Engineer: The target is a DUF309 domain-containing protein from Macrococcus armenti: MKNTLLLFVHYFENKRDYFECHEIMEDSWKCKAHYTKQDFEVVLILFATGLYHLRRNNITGAIRTLRKAQFTLRQIDLSPYHQFIDIHHLDSTLSSLIESEQYRQITFPLKSEMRALFNEQYGTHSDEINDEIIHKHVRRDRTQIINARLKALNDKKPVHKSPDKCHHCNKRQ

The starting design is a 72-residue minibinder: MSRELTEEEKEEIREIGERARQLSPIARTIFEIYDEGPEGYAEAFFALGPDDFEPDPELKERYEALFERVQQ

This is the structural model for those sequences.
């Protein structure tokens, strides 16, 4: 979870690539042995998706998505996450976006210890945002997604579980 | 949604949704996160936007026409 969260925040803040944020966290969510619609990963998936749509002027879809993220955030057991993420700040950020209905660049509310780990691993930088990043789903180039998923899998510690491409898929024999 | 969907509208939403999931990873995930069944498809359908259909202009037109019709 920690390595995946840092990768997510890298794409969220440094690249402003919310489509990849969605893909990173969906992959993490689907790799859980018992994933549910009430998982924290779902909150982050919906948060990124909402920002993706806001920046593309799909206001209706964005607001529905952000409201679902906030509802889900308020329903889950937050005790595993409060050491990594300022949950109150995340909730208030969602409320602010829903109320304003306007896109703005958000700094992800990491707790100070997690922020230090992020800075050590990714540094602080801002890539130039362009039409390719904003409209990524229609460009069909999946190379960046594949590389980020491979990197996230390789950063997992093998002592707990093996890297697995498809826990929930039927394997071809 | 300001009104109940007709059975024809629900079926059209389902048909568009099935095609949309093959075009967009976001659409696939949204349909999974929202509820299942005809009501769940309706909620997921309206959480998407026209950009999720852009690779298929015919489907995008159907989405936009249905979206506008249901909003009346």
């Amino acid at each position: 979870m920690k390595n995946t969260l840092l990768l997510f925040v890298h794409y969220f803040e440094n690249k402003r690539d919310y489509f990849e944020c969605h893909e990173i966290m969906e992959d993490s969510w689907k790799c859980k042995a018992h994933y549910t619609k009430q998982d924290f990963e779902v909150v982050l998936i919906l948060f990124a998706t909402g920002l993706y749509h806001l920046r593309r002027n799909n206001i209706t879809g964005a607001i529905r998505t952000l409201r679902k993220a906030q509802f889900t955030l308020r329903q889950i057991d937050l005790s595993p996450y409060h050491q990594f993420i300022d949950i109150h700040h995340l909730d208030s950020t969602l409320s602010s976006l829903i109320e304003s209905e306007q896109y703005r660049q958000i700094t992800f509310p990491l707790k100070s210890e997690m922020r230090a780990l992020f800075n050590e691993q990714y540094g602080t930088h801002s890539d130039e945002i362009n039409d390719e990043i904003i409209h990524k789903h229609v460009r069909r180039d999946r190379t960046q997604i594949i590389n980020a998923r491979l990197k996230a899998l390789n950063d997992k510690k093998p002592v707990h579980k093996s890297p697995d491409k498809c826990h929930h898929c039927n394997k071809r024999q | 949604m300001s009104r109940e969907l007709t059975e024809e509208e629900k079926e059209e939403i389902r048909e568009i949704g099935e095609r949309a999931r093959q075009l967009s990873p976001i659409a696939r995930t949204i349909f999974e996160i929202y509820d299942e069944g005809p009501e769940g498809y309706a909620e997921a359908f309206f959480a998407l936007g026209p950009d999720d259909f852009e690779p298929d202009p015919e489907l995008k037109e159907r989405y936009e026409a249905l979206f506008e019709r249901v909003q009346q």

How does it sit?

Analyst: Every structure and binding outcome here is computed; none is measured. The binder's second helix lays Pro25 and Ile26 against target Phe19, and Ile33 against target Trp29, Val42 and Leu46. Between them, binder Thr29 hydrogen-bonds to target His22 and Glu26. Farther along, binder Tyr34 and Phe46 rest on target Lys68 and Arg64 respectively, while binder Asp51 and Glu54 form salt bridges with target Arg56.

Engineer: Take I26K, I33G, D35I and E43L together. Ile26 packs against target Phe19, His22 and Tyr52, Ile33 fills its patch by target Trp29, and Asp35 and Glu43 graze target Lys37 and Arg64. Upgrade or downgrade?

Analyst: A large predicted downgrade, with no reliable pose. Putting a charge in one hydrophobic site and emptying another are plausible causes, though the mutations cannot be separated.

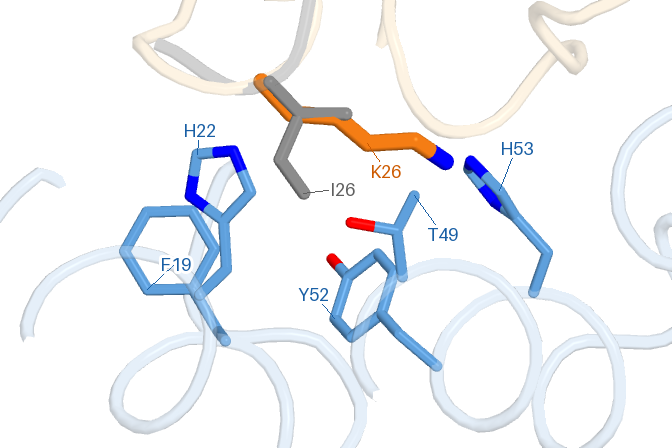
I26K overlaid on the earlier pose near target Phe19, His22 and Tyr52, with the old side chain gray, the new one orange and target residues blue. The close-ups each come from a single predicted structure, whose polar contacts are dashed; the text follows the consensus of the predictions, so the two can differ.

Engineer: Ala47, in the third helix, lightly touches target His53, Gly61, Arg64 and Thr65. Does A47L gain or lose affinity?

Analyst: Neither; predicted affinity is about unchanged, so the template stays. Leucine packs against target Arg64 and Lys68 and makes a backbone hydrogen bond to Thr65. But the pose shifts and binder Ile33 leaves target Leu46, so gains and losses may cancel.

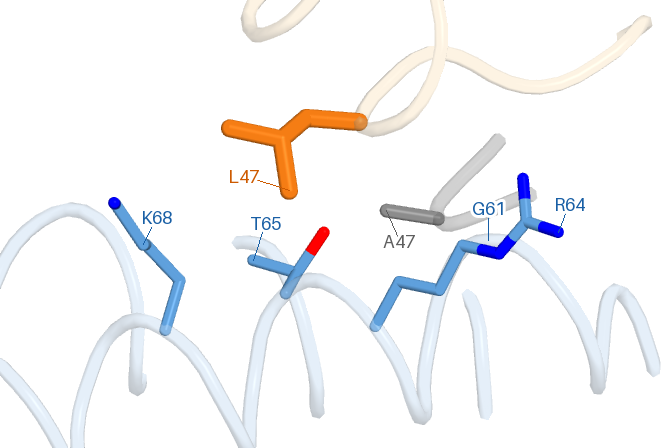
A47L beside target Gly61, Arg64, Thr65 and Lys68.

Engineer: How do I26Q, F46Q, D51W and D52T look? Ile26 sits on target Phe19, Phe46 on Arg64, Asp51 pairs with Arg56, and Asp52 skims His53 and His137.

Analyst: Poor; predicted binding deteriorates, and no pose is dependable. The mutant makes two hydrophobic side chains polar and removes a salt-bridging carboxylate, any of which could matter.

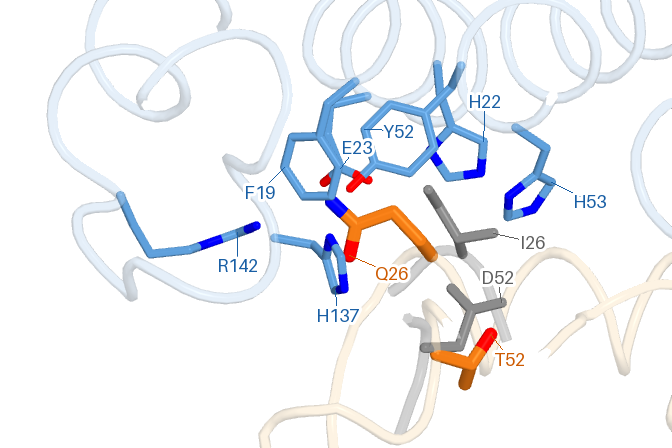
I26Q and D52T overlaid on the earlier pose near target Phe19, His22, Tyr52 and His53.

Engineer: Suppose I introduce I33W alone, where isoleucine meets target Trp29, Val42 and Leu46. What happens?

Analyst: Predicted binding decreases sharply, leaving no trustworthy pose. Tryptophan is also hydrophobic, so the likely problem is shape: its broad, rigid ring may not fit where a compact aliphatic chain does.

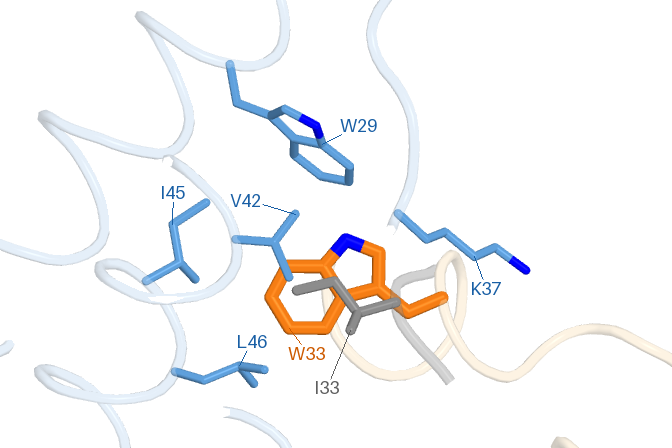
I33W overlaid on the earlier pose near target Trp29, Val42 and Leu46.

Engineer: Tyr34, in the loop after the second helix, lies against target Lys68. Would you expect Y34F to loosen the hold?

Analyst: No, it is predicted to tighten it, and this becomes the template. Phenylalanine keeps that packing, and binder Ile33 now reaches target Lys68 too. Only the hydroxyl is gone, which suggests the lysine's hydrocarbon stem suits a plain nonpolar ring.

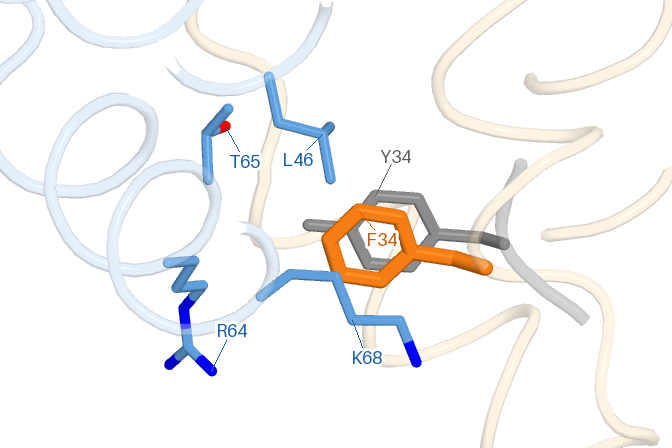
Y34F beside target Leu46, Arg64, Thr65 and Lys68.

Engineer: Would P25S, E32D, F46L and F67R strengthen the grip? Pro25 now only brushes the area around target Phe19 and Glu23. Glu32 packs on target Trp29 and pairs with Lys30, Phe46 rests on target Arg64, and Phe67 grazes Thr60.

Analyst: Yes, modelled binding strengthens, and all four carry forward. Ser25 hydrogen-bonds to target Glu23, using a donor proline lacks. Asp32 keeps the salt bridge without the tryptophan contact, binder Leu46 still covers target Arg64, and Arg67 remains peripheral. The new hydrogen bond may help, but no mutation is isolated.

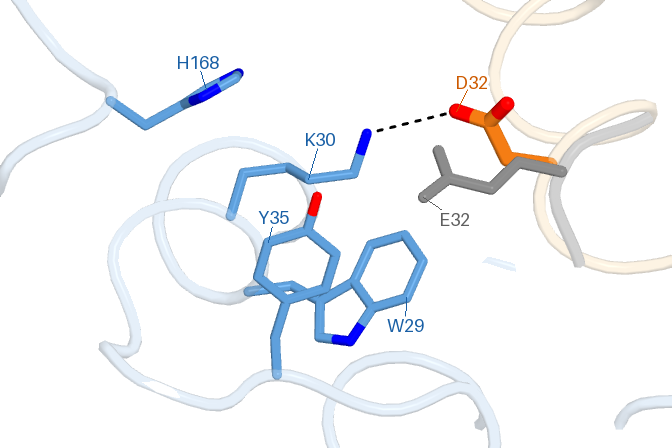
E32D beside target Trp29 and Lys30.

Engineer: Loop residue Leu48 just reaches target Asn58, and Arg67 just reaches target Thr60. Is L48A with R67E an upgrade or a downgrade?

Analyst: A steep downgrade in predicted binding. Ala48 makes a backbone hydrogen bond to target Asn58, and Glu67 still hardly engages, so the contacts don't explain it. Lost support within the binder or the charge reversal could contribute.

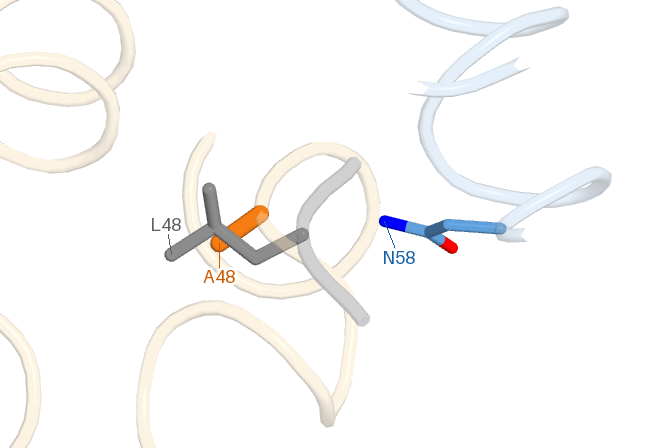
L48A beside target Asn58.

Engineer: In the template, Glu43 forms a salt bridge with target Arg64, and Pro55 packs against target His137. Tell me whether E43F with P55R gains or loses affinity.

Analyst: It is predicted to lose a great deal. Phe43 lies on the arginine but cannot balance its charge, and Arg55 only skims target Val138 and Arg142. Binder Glu36 also loses its salt bridge to target Lys68. Removing an acid and adding a base probably suits this positive surface badly.

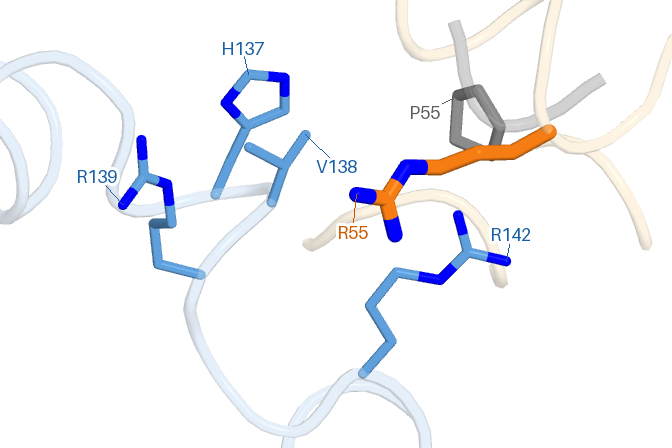
P55R near target His137, Val138, Arg139 and Arg142.

Engineer: How do L23W and I26W look? Leu23, in the first helix, grazes target Val138, while Ile26 sits against target Phe19, His22 and Tyr52.

Analyst: Very poor; computed binding falls a long way. Trp23 reaches target Asp141 and Ile145, and Trp26 adds Thr49, His53 and His137 to its old partners. Yet binder Arg28 loses its salt bridge to target Glu26. The bulk may disturb the helix's seating, so broader contact need not mean better fit.

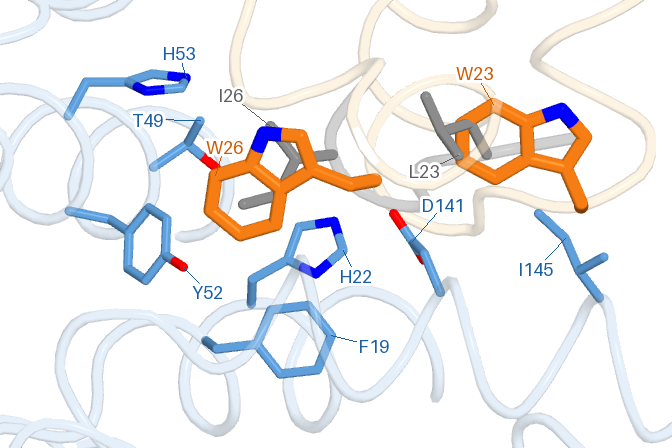
I26W and L23W among target Phe19, His22, Tyr52, Asp141 and Ile145.

Engineer: Suppose I pair I26V, at that same aromatic patch, with R28F. Arg28 bridges to target Glu26 but lies near the like charge of Lys30. What happens?

Analyst: Predicted binding decreases heavily. Val26 touches target Phe19 and His137 but loses His22 and Tyr52, while Phe28 trades the salt bridge for packing on target Arg149. Valine may underfill the site, though the lost charge pair could matter as much.

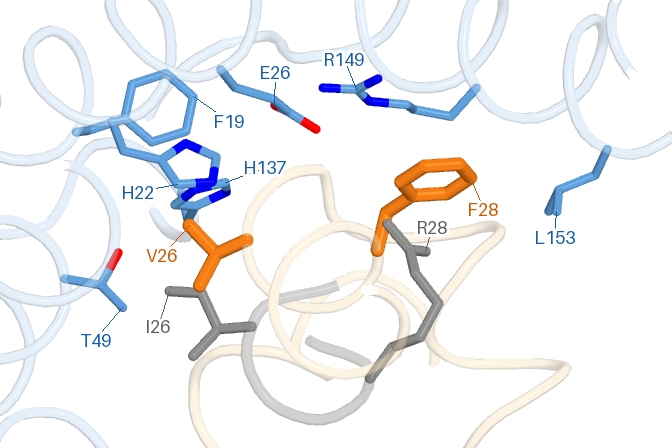
I26V and R28F near target Phe19, His22, Glu26 and Arg149.

Engineer: Would L23M with D52E loosen the hold? Leu23 brushes target Val138, and Asp52 is at the fringe of target Tyr52, His53 and Asn58.

Analyst: No, the predicted hold is about the same, and the template stands. Met23 finds no lasting partner, and Glu52 only grazes target Tyr52 and His137. These conservative swaps apparently trade one marginal contact for another.

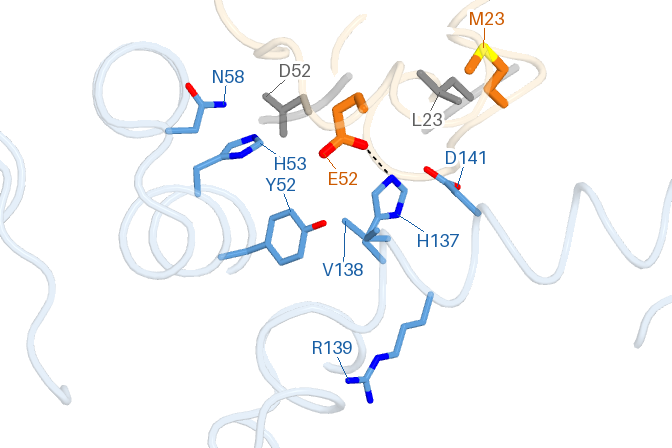
D52E and L23M near target Tyr52, His53, His137 and Val138.

Engineer: Thr29 hydrogen-bonds to target His22 and Glu26, while Gln71 has no consistent contact. Would T29S with Q71L strengthen the grip?

Analyst: Yes, in the prediction it does, making this the template. Ser29 keeps both hydrogen bonds, and Leu71 brushes target Arg64. Binder Phe34 gains a backbone hydrogen bond to target Lys37, and Asp35 replaces Glu36 as the partner of target Lys68. Dropping a methyl may let the helix settle, but Q71L could also contribute.

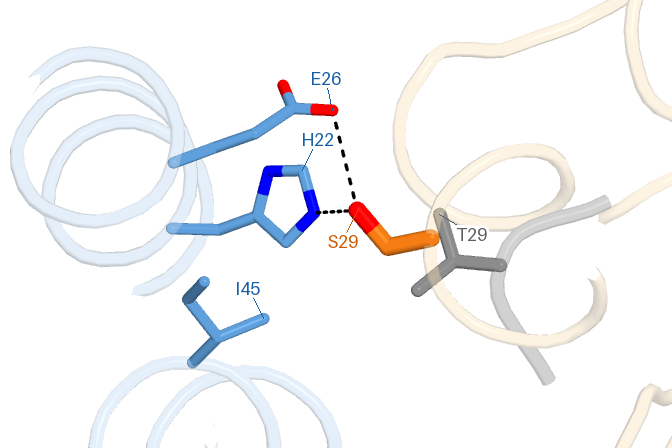
T29S beside target His22, Glu26 and Ile45.

Engineer: Phe34 packs on target Lys68 and bonds through its backbone to Lys37, which Glu36 lightly touches. Is F34Q with E36S an upgrade or a downgrade?

Analyst: A predicted downgrade. Gln34 keeps the backbone bond but loses the packing, and Ser36 stays marginal. That fits a preference for a nonpolar ring at 34, although removing an acid near the target's lysines may also hurt.

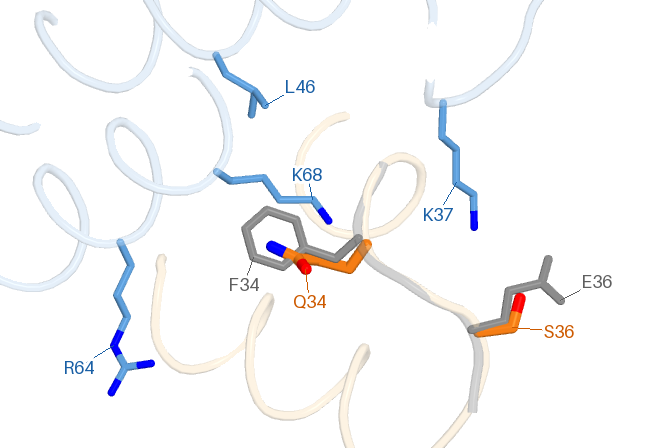
F34Q and E36S near target Lys37 and Lys68.

Engineer: Ser25 hydrogen-bonds to target Glu23, and Glu36 skims target Lys37. Does S25K with E36Y gain or lose affinity?

Analyst: It loses affinity in the model. Lys25 forms a salt bridge with target Glu23, while Tyr36 hardly engages. Meanwhile, binder Ser29, Phe34 and Asp35 lose their bonds to target Glu26, Lys37 and Lys68 respectively. The new charge pair seemingly cannot repay that disruption, whichever mutation causes it.

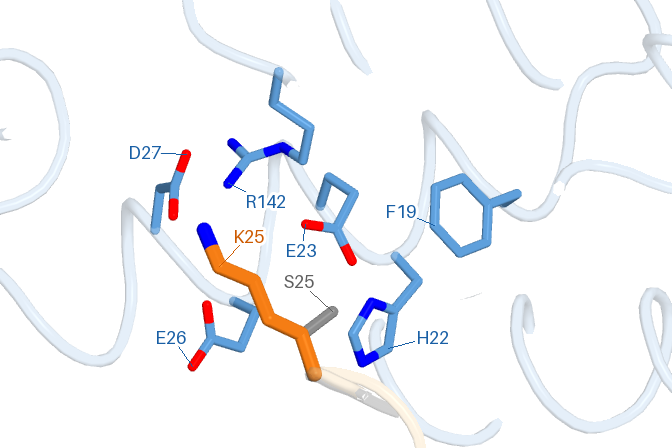
S25K near target Phe19, His22, Glu23 and Glu26.

Engineer: How do G37T and D52E look? Loop residue Gly37 has no regular partner, and Asp52 grazes target His53 and Asn58.

Analyst: Promising: predicted binding improves, and both join the template. The longer Glu52 hydrogen-bonds to and packs against target Tyr52, and binder Glu36 gains a salt bridge to target Lys37. Thr37 makes no steady contact but may restrain the loop. D52E gave no gain alongside L23M, so any benefit seems to depend on context.

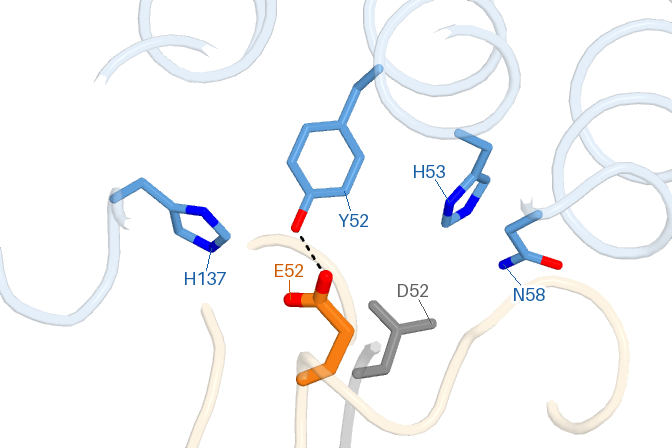
D52E beside target Tyr52, His53, Asn58 and His137.

Engineer: Ser29 bonds to target His22 and Glu26, and Asp35 pairs with target Lys68. What happens with S29Y and D35G?

Analyst: Predicted binding decreases greatly, and the pose moves. Tyr29 packs against the same partners without the hydrogen bonds, and Gly35 gives up the salt bridge. Tyrosine probably holds its hydroxyl too far out, while glycine may also slacken the loop.

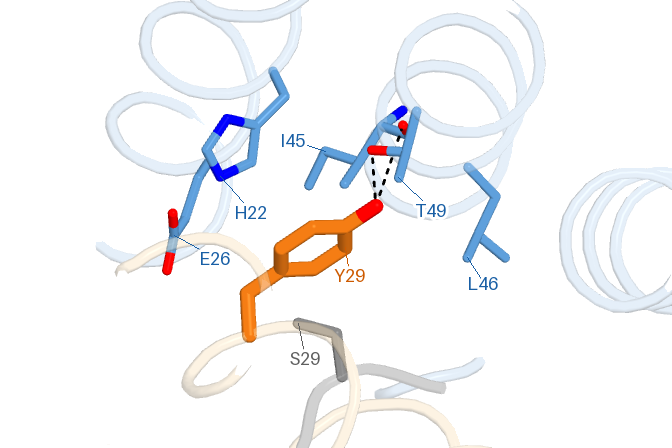
S29Y beside target His22, Glu26, Ile45, Leu46 and Thr49.

Engineer: Which design comes out best overall?

Analyst: The template carrying P25S, T29S, E32D, Y34F, G37T, F46L, D52E, F67R and Q71L. It has a confident modelled interface and far better predicted binding than the start: MSRELTEEEKEEIREIGERARQLSSIARSIFDIFDETPEGYAEAFLALGPDEFEPDPELKERYEALRERVLQ

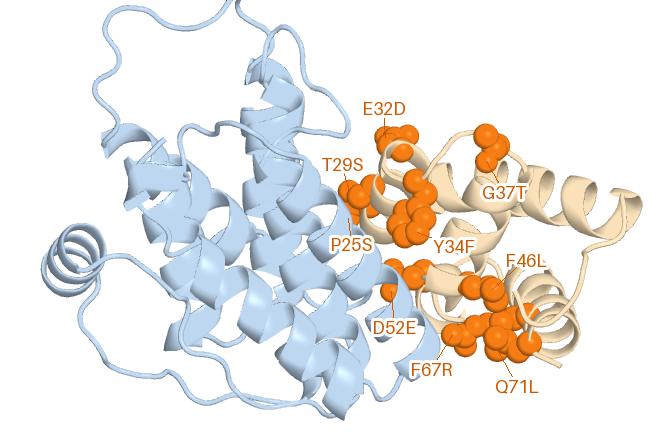
The final complex, with the target pale blue, the binder pale orange and side chains that differ from the start as orange spheres.

Engineer: So what does this target want from a binder?

Analyst: The predictions favor medium-sized aliphatic anchors on the second helix: Ile26 against target Phe19 and His22, and Ile33 against target Trp29, Val42 and Leu46. They favor small hydroxyl side chains at binder 25 and 29, bonding to target Glu23, His22 and Glu26, with Arg28 also pairing with that Glu26. A nonpolar ring at 34 suits target Lys68, and leucine suffices at 46 against target Arg64.

Around this core, they favor acids facing the target's bases: Asp32 with Lys30, Asp35 with Lys68, Glu36 with Lys37, Glu43 with Arg64, Asp51 with Arg56 and Glu54 with Arg139. Binder Glu52 adds a hydrogen bond to target Tyr52.

They argue against large aromatics at binder 26, 29 and 33, shrinking the anchors or making them polar, and removing those acids. Only Y34F and I33W have effects isolated among these preferences; the rest are inferred from combined mutations and modelled contacts.